A leucine on a helix of TsaE, flanked by a glutamine and an aspartate, sits in the middle of the site this nanobody covers. The target is the tRNA threonylcarbamoyladenosine biosynthesis protein TsaE from a Bacteroidota bacterium. All structures and binding effects here, however reasonable they look, are computed rather than measured.

Target sequence: MVFKVVDLEQSFPLMMDYLLSQDQQKNIYLLKGDLGSGKTTFVKEFVQYLGGEGVHVDSPTFSIVNTYDFTGKIIHHFDLYRLESLEEIEDIGFMEYIDSGNTCFIEWPEKIAEFLPIERVVHIGITVSLNECREYSFS

Starting nanobody, numbered sequentially rather than by an antibody scheme: QVQLVESGGGLVQAGGSLRLSCAASGFTSLPKGMYWYRQAPGKEREWVAAIALSGTVTEYADSVKGRFTISRDNAKNTVYLQMNSLKPEDTAVYYCYVRKGTNYWGQGTQVTVSA

Here is the predicted structure of the unmutated complex.
Amino acid sequence: MVFKVVDLEQSFPLMMDYLLSQDQQKNIYLLKGDLGSGKTTFVKEFVQYLGGEGVHVDSPTFSIVNTYDFTGKIIHHFDLYRLESLEEIEDIGFMEYIDSGNTCFIEWPEKIAEFLPIERVVHIGITVSLNECREYSFS
Amino acid sequence: QVQLVESGGGLVQAGGSLRLSCAASGFTSLPKGMYWYRQAPGKEREWVAAIALSGTVTEYADSVKGRFTISRDNAKNTVYLQMNSLKPEDTAVYYCYVRKGTNYWGQGTQVTVSA
Repeated sequence: MVFKVVDLEQSFPLMMDYLLSQDQQKNIYLLKGDLGSGKTTFVKEFVQYLGGEGVHVDSPTFSIVNTYDFTGKIIHHFDLYRLESLEEIEDIGFMEYIDSGNTCFIEWPEKIAEFLPIERVVHIGITVSLNECREYSFS
Repeated sequence: QVQLVESGGGLVQAGGSLRLSCAASGFTSLPKGMYWYRQAPGKEREWVAAIALSGTVTEYADSVKGRFTISRDNAKNTVYLQMNSLKPEDTAVYYCYVRKGTNYWGQGTQVTVSA
């Protein structure tokens, strides 16, 4: 599924509803895109859409994982960019977060994508075109 | 209480047209997105079309692009699906869907396309 977005305010609710209409098992979101493509902004908008308007969503580049707890929901937000090996990823207790069953957003997921339960995974690709339009792919 | 009521389904020959409607009531504000899904016998429910609040941003499944048109009337809080050039593979129950805090599904309307 691909959304070609010119007006993010209009398109973003459509993308959120698409994701939230999926099988409830599908709650591990793998965010792929270049630096500045809008990966962290996507997580912020998702949290706000679920009723987390007061929740502070920032890039977890340095913290590695941020957890958002709001309105009876828990979301784990990872940035694996700075981790160089599977061993480092395991050392932060990554699989304990996955095994919790909570919703996970994972920025820079390339090193661990193959080890995740495929039935829970949605791949989210974000690309920015030359005219600054964004494409969001969901698979 | 929230209600989604679909109408306009029926039996039609291949190449024919139908227009589906879904009236939404009981929402405190207009839904930001309104959707059509369909479910054929023995298949999973599949997404068909979506329309944003403005009425100008729309998305379609590849299988219906160029044949189906989604529109909305915000004064009536109603979404429409104009289905042209219908094929036997379009035979399904068509569902209206809205998310506002939680998922809301209509009862569905049957569309049957005969060869």

That leucine is Leu14, and the nanobody's Ala50 and Ala52 rest against it. CDR2 also meets the target's Gln10 and strand residue Phe3, CDR1 lies over Pro13 and Asp17, and CDR3 reaches Leu20 and Ser21. Each mutant is compared with the baseline, the best design so far.

## Mutant 1: Y35M/S54N

Y35M/S54N scores far above the starting design and becomes the baseline. In CDR1, Tyr35 hydrogen-bonds to the target's Asp17 and Pro13 backbone. Met35 gives up those bonds but still packs against Leu14 and Asp17, and adds Tyr18. In CDR2, Asn54 only grazes Gln10, losing the serine's hydrogen bonds, while the binder's Val57 and Tyr97 gain bonds to the helix. Flexible methionine may let the helix settle better, though neither mutation is tested alone.

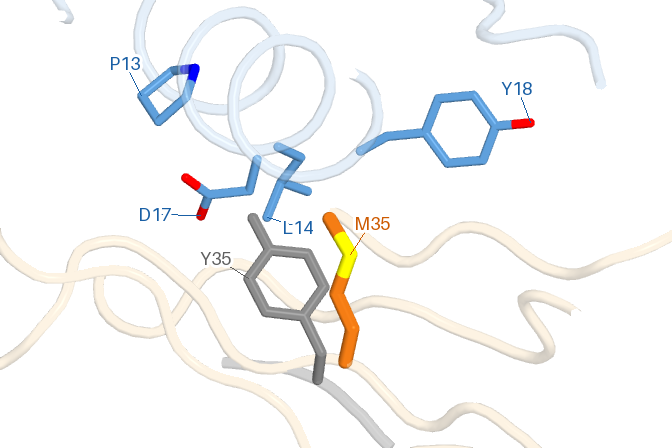
Y35M beside the target's Pro13, Leu14, Asp17 and Tyr18, with the old side chain gray, the new one orange and target residues blue. Dashes in these pictures mark polar contacts in a single prediction; the text counts only contacts that most of the models share.

## Mutant 2: G55Q/V57Y/E59H

Predicted affinity is higher with G55Q/V57Y/E59H, and all three CDR2 mutations are kept. Tyr57 stays against the target's Gln10 and reaches a hydrogen bond with Asp7. His59 retains the glutamate's contact with Phe3 and adds a bond to Ser11, while Gln55 has no lasting contact. The binder's Asn54 now engages Gln10. The new polar contacts plausibly contribute.

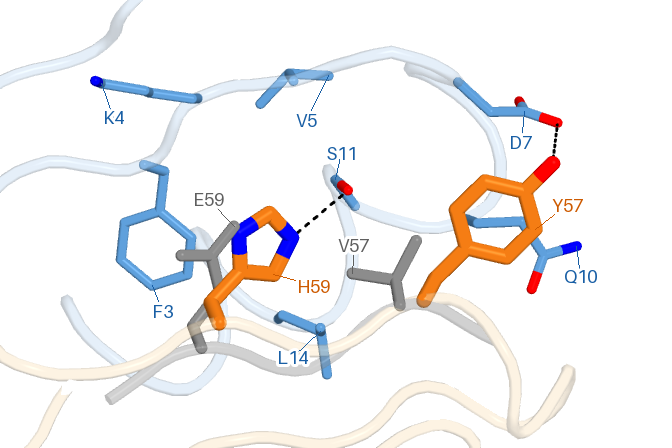
V57Y and E59H near the target's Phe3, Asp7, Gln10 and Ser11.

## Mutant 3: A52N/H59E

A52N/H59E is expected to hurt, so the baseline stands. Asn52 hydrogen-bonds to the target's Gln10 and still touches Leu14, but Glu59 loses the Ser11 bond, and framework Trp47 leaves Phe3. New bonds elsewhere in CDR2 do not compensate. Histidine may suit the spot beside Phe3 better than a carboxylate does.

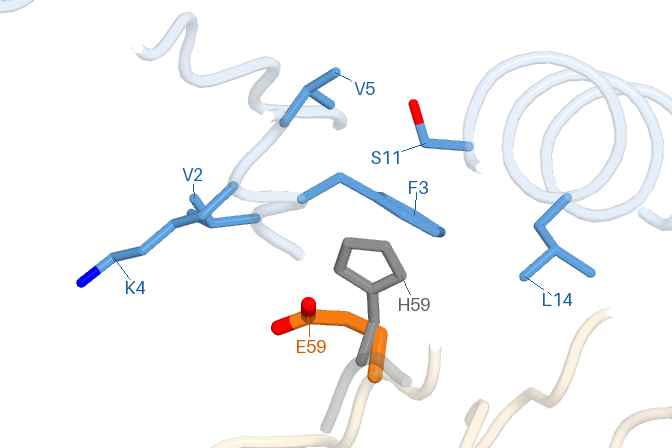
H59E near the target's Phe3 and Ser11.

## Mutant 4: Y57W/Y97R

The predicted effect of Y57W/Y97R is strongly negative, and no reliable binding arrangement emerges. The mutations remove the binder's Tyr57 from Asp7 and Gln10, and its CDR3 Tyr97 from Asp17 and Ser21. Arginine could in principle pair with Asp17, but there are no dependable contacts to examine.

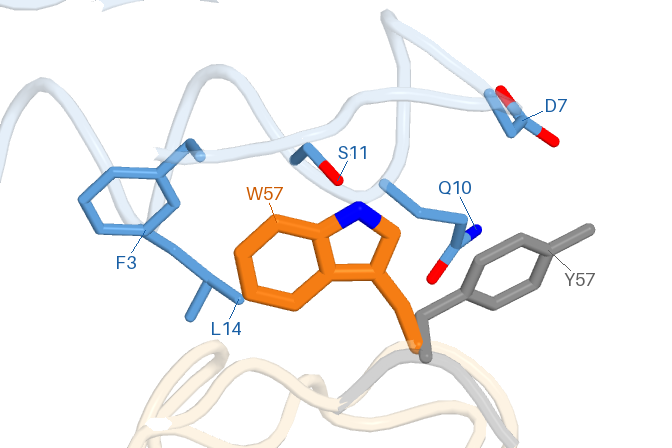
Y57W, overlaid on the baseline pose, near the target's Asp7 and Gln10.

## Mutant 5: Y57F/Y97Q

Y57F/Y97Q scores far below the baseline and cannot be placed with confidence. Phe57 lacks the hydroxyl to bond with the target's Asp7, and Gln97 has no ring to lay across Asp17 and Ser21. Either loss could matter.

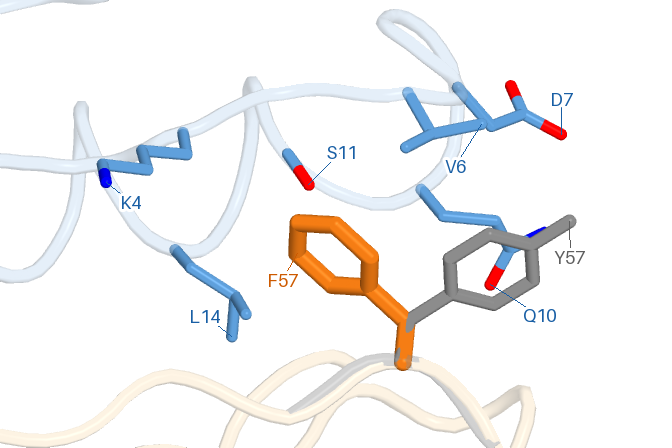
Y57F, overlaid on the baseline pose, near the target's Asp7 and Gln10.

## Mutant 6: G33S/A50L

G33S/A50L is predicted to weaken binding sharply, leaving the complex ill-defined. In the baseline, CDR1 Gly33 skims the target's Leu14 and Asp17, and Ala50 packs on Leu14. Both replacements add bulk where the helix probably needs room.

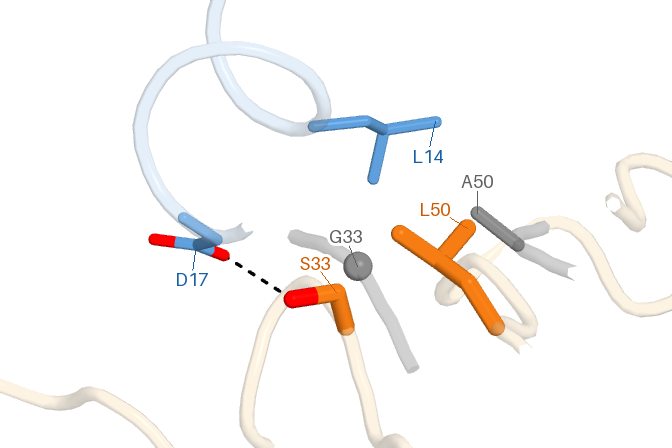
G33S and A50L beside the target's Leu14 and Asp17.

## Mutant 7: A52F/Y57H/Y97K

Predicted affinity is much lower for A52F/Y57H/Y97K, whose placement is uncertain. Phe52 puts a ring where a methyl meets the target's Gln10 and Leu14, and the tyrosines facing Asp7 and Asp17 are both replaced. Crowding and lost packing are possible causes.

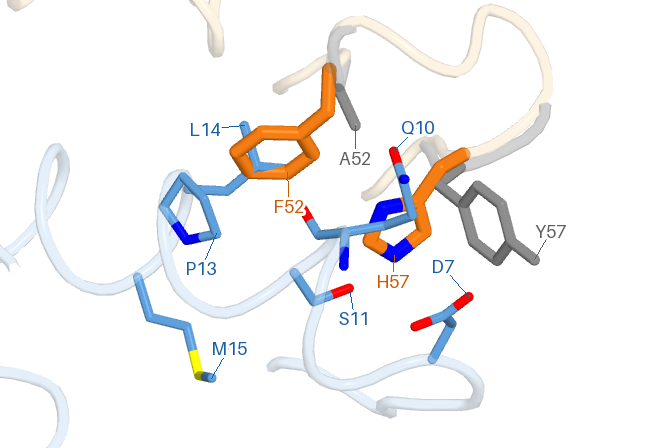
Y57H and A52F, overlaid on the baseline pose, near the target's Asp7, Gln10 and Leu14.

## Mutant 8: A52G/L53I

A52G/L53I scores below the baseline. Gly52 leaves the target's Gln10 and hardly reaches Leu14, and Ile53 loses the leucine's marginal touch on Gln10. The binder's Ala50 also slips off Leu14. This suggests that the methyl at 52 fills useful space.

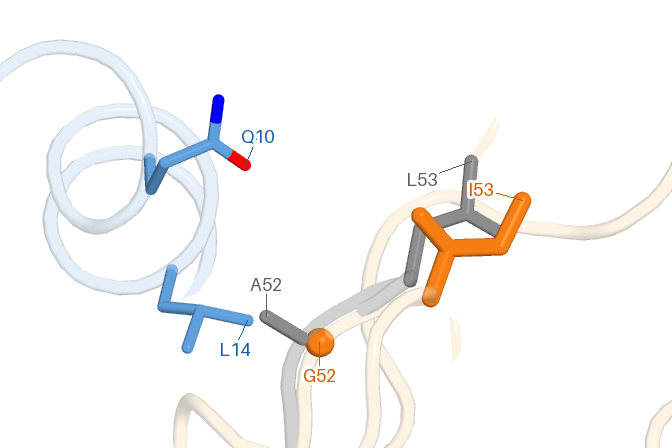
A52G and L53I beside the target's Gln10 and Leu14.

## Mutant 9: G33N/Y97Q

G33N/Y97Q is expected to hurt badly, and yields no trustworthy complex. Asn33 adds a side chain close to the target's Leu14 and Asp17, while Gln97 removes the ring over Asp17 and Ser21. Their effects cannot be separated.

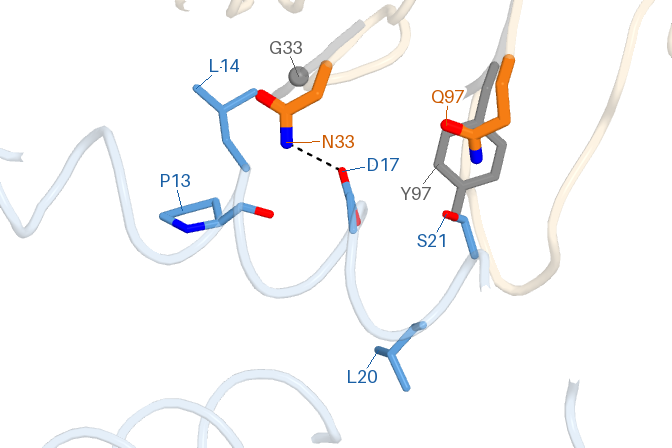
G33N and Y97Q near the target's Leu14, Asp17 and Ser21.

## Mutant 10: K32Y/G33K/Y97Q

For K32Y/G33K/Y97Q, the predicted effect is strongly negative, with the binding mode unresolved. It replaces the binder's Lys32, which rests on Pro13, along with Gly33 and Tyr97. Lysine at 33 might complement the target's Asp17 in charge, but may be too large to fit.

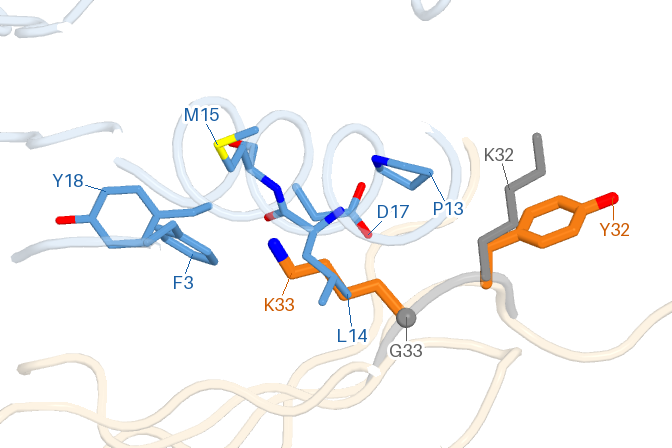
K32Y and G33K, overlaid on the baseline pose, near the target's Pro13, Leu14 and Asp17.

## Mutant 11: Y57K/R99Y

Y57K/R99Y scores far below the baseline, with no dependable placement. Lys57 replaces the ring against the target's Asp7 and Gln10, and Tyr99 replaces the CDR3 arginine lying on Asp17 and Leu20. This mutant alone cannot show which is responsible.

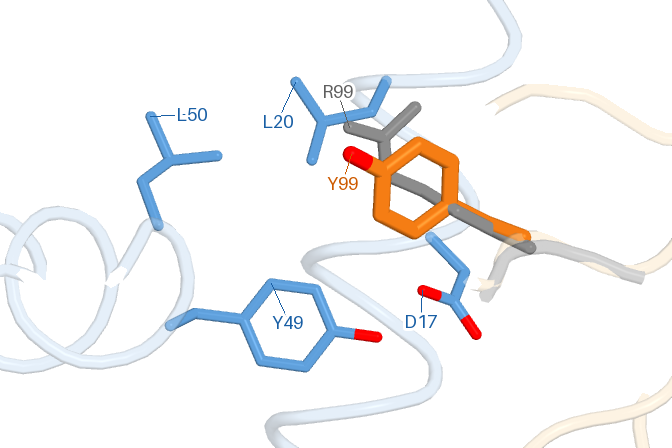
R99Y, overlaid on the baseline pose, near the target's Asp17, Leu20 and Tyr49.

## Mutant 12: Y57V/R99Y

Y57V/R99Y is predicted to strengthen binding and becomes the baseline. Tyr99 keeps the arginine's contacts with Asp17 and Leu20 and extends to the target's Tyr49, a largely hydrophobic surface that should suit a ring. Val57 touches only Gln10, so the Asp7 bond is dispensable here. The binder's Tyr37 and Tyr97 gain contacts with Ser21. Mutant 11 differs only at 57, which implicates its lysine in that poor result.

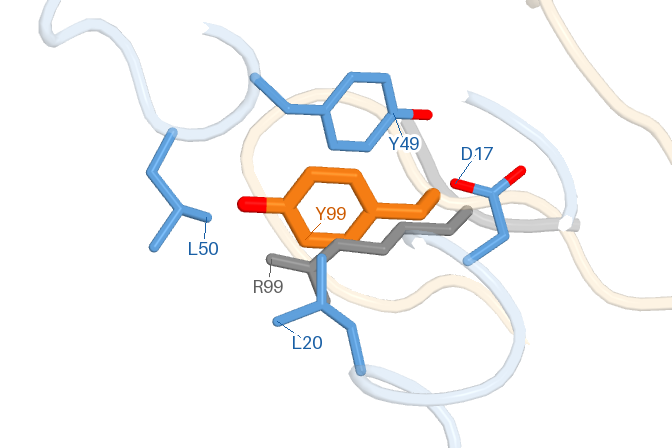
R99Y beside the target's Asp17, Leu20, Tyr49 and Leu50.

## Mutant 13: V57P/H59V

Predicted affinity is lower with V57P/H59V. Pro57 still meets the target's Gln10 and Val59 still meets Phe3, but the Ser11 bond disappears and the binder's Trp47 leaves Phe3. Both losses also accompany Glu59 in mutant 3, which supports histidine here, though proline may strain CDR2 as well.

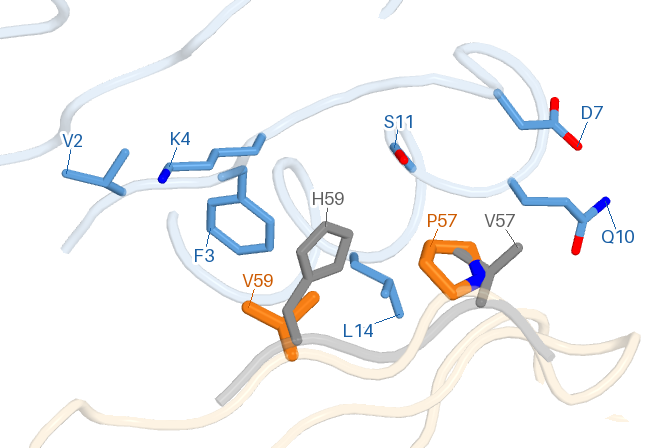
H59V and V57P near the target's Phe3, Gln10 and Ser11.

## Mutant 14: I51F/Y99R

I51F/Y99R is expected to hurt considerably. Arg99 keeps the target's Asp17 and Leu20 but loses Tyr49. Phe51, like the isoleucine, scarcely contacts Leu14, yet nearby Ala52 and Asn54 lose contacts with Gln10. The larger residue may disturb CDR2, so the reversion cannot take all the blame.

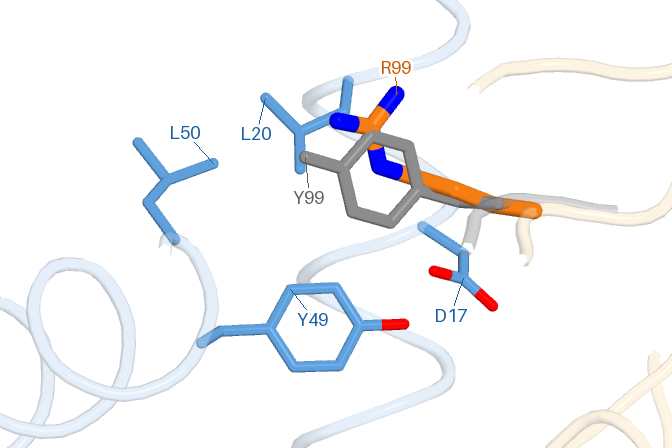
Y99R beside the target's Asp17, Leu20 and Tyr49.

## Mutant 15: G33M/I51V

The predicted effect of G33M/I51V is strongly negative, and no convincing complex forms. Both of the original residues lie only lightly against the target's Leu14. Like every other replacement tried for Gly33, methionine may crowd the helix, though none is tested alone.

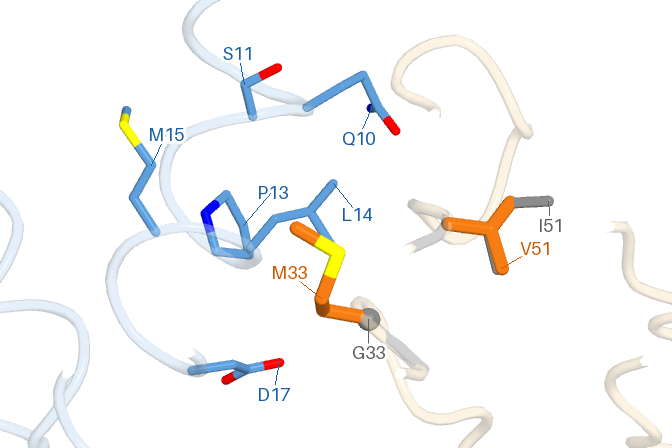
G33M and I51V, overlaid on the baseline pose, near the target's Leu14 and Asp17.

## Mutant 16: V57N/Y97K/N103Y

V57N/Y97K/N103Y scores far below the baseline. Asn57 adds a hydrogen bond to the target's Ser11, Lys97 forms a salt bridge with Asp17, and Tyr103 bonds to Tyr49. However, CDR3 loses its bonds to the backbone of Asp17, Leu20 and Ser21, and framework Tyr37 moves from Ser21 to Asp17. The new polar pairs apparently cannot replace that hold on the helix.

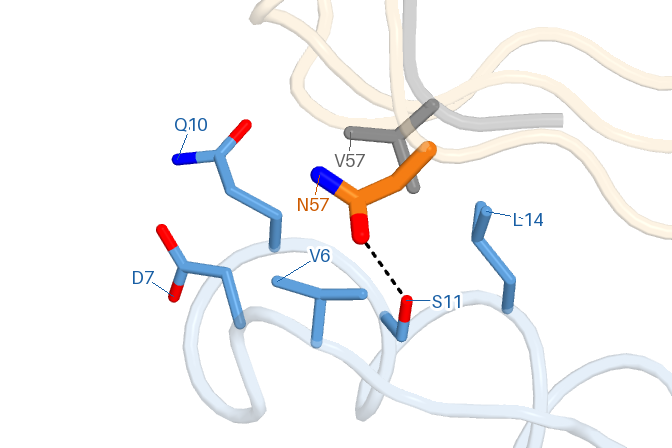
V57N near the target's Gln10 and Ser11.

## Mutant 17: M35V/Y97N

M35V/Y97N is predicted to weaken binding greatly. Val35 still touches the target's Asp17, but Asn97 only brushes Asp17 and Ser21 and loses both backbone bonds. The nanobody shifts, and its Tyr37 no longer bonds to Ser21. Asparagine is probably too short to stand in for tyrosine.

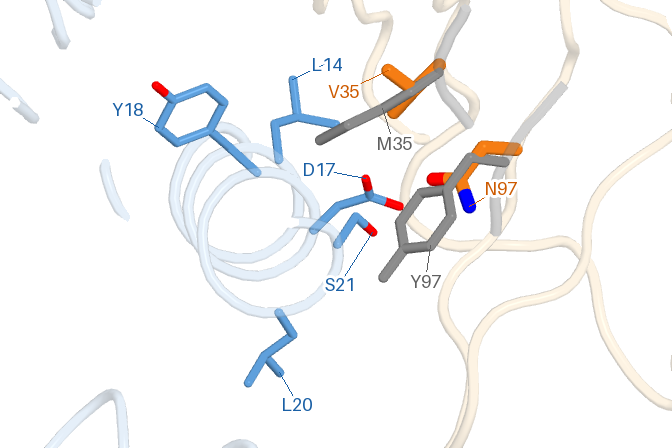
Y97N and M35V near the target's Asp17 and Ser21.

## What the target wants

The best design is mutant 12, which carries Y35M/S54N/G55Q/E59H/R99Y. It scores far above the start, and its interface is predicted with confidence.

Final sequence: QVQLVESGGGLVQAGGSLRLSCAASGFTSLPKGMMWYRQAPGKEREWVAAIALNQTVTHYADSVKGRFTISRDNAKNTVYLQMNSLKPEDTAVYYCYVYKGTNYWGQGTQVTVSA

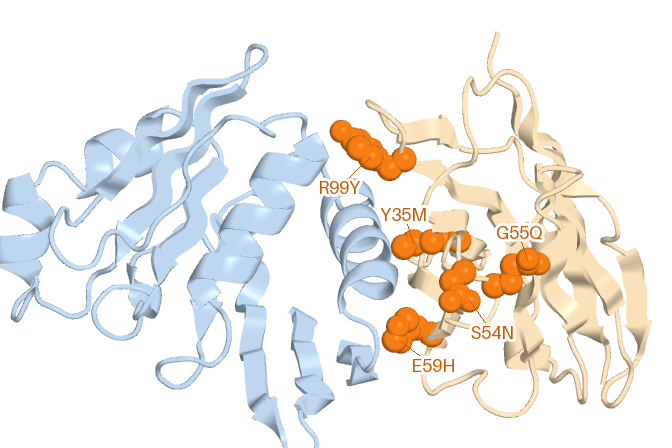
The final complex, with the target pale blue, the nanobody pale orange and side chains that differ from the start as orange spheres.

The predictions favor small binder residues around the target's Leu14: Gly33, Ala50 and Ala52. Toward the far end of the helix they favor aromatic ones, with Tyr97 on Asp17 and Ser21 and Tyr99 on Leu20 and Tyr49, supported by hydrogen bonds from Tyr37 and Asn103. His59 bridges Phe3 and Ser11 while Trp47 packs on Met1, Phe3 and Tyr18. Flexible Met35 lies against Asp17, and Asn54 and compact Val57 meet Gln10.

They disfavor extra bulk near Leu14, lysine at 57, and trading Tyr97 for a polar or charged residue, even one that pairs with Asp17. Most of these preferences are inferred from combined mutations, so they apply more firmly to the combinations than to any single position.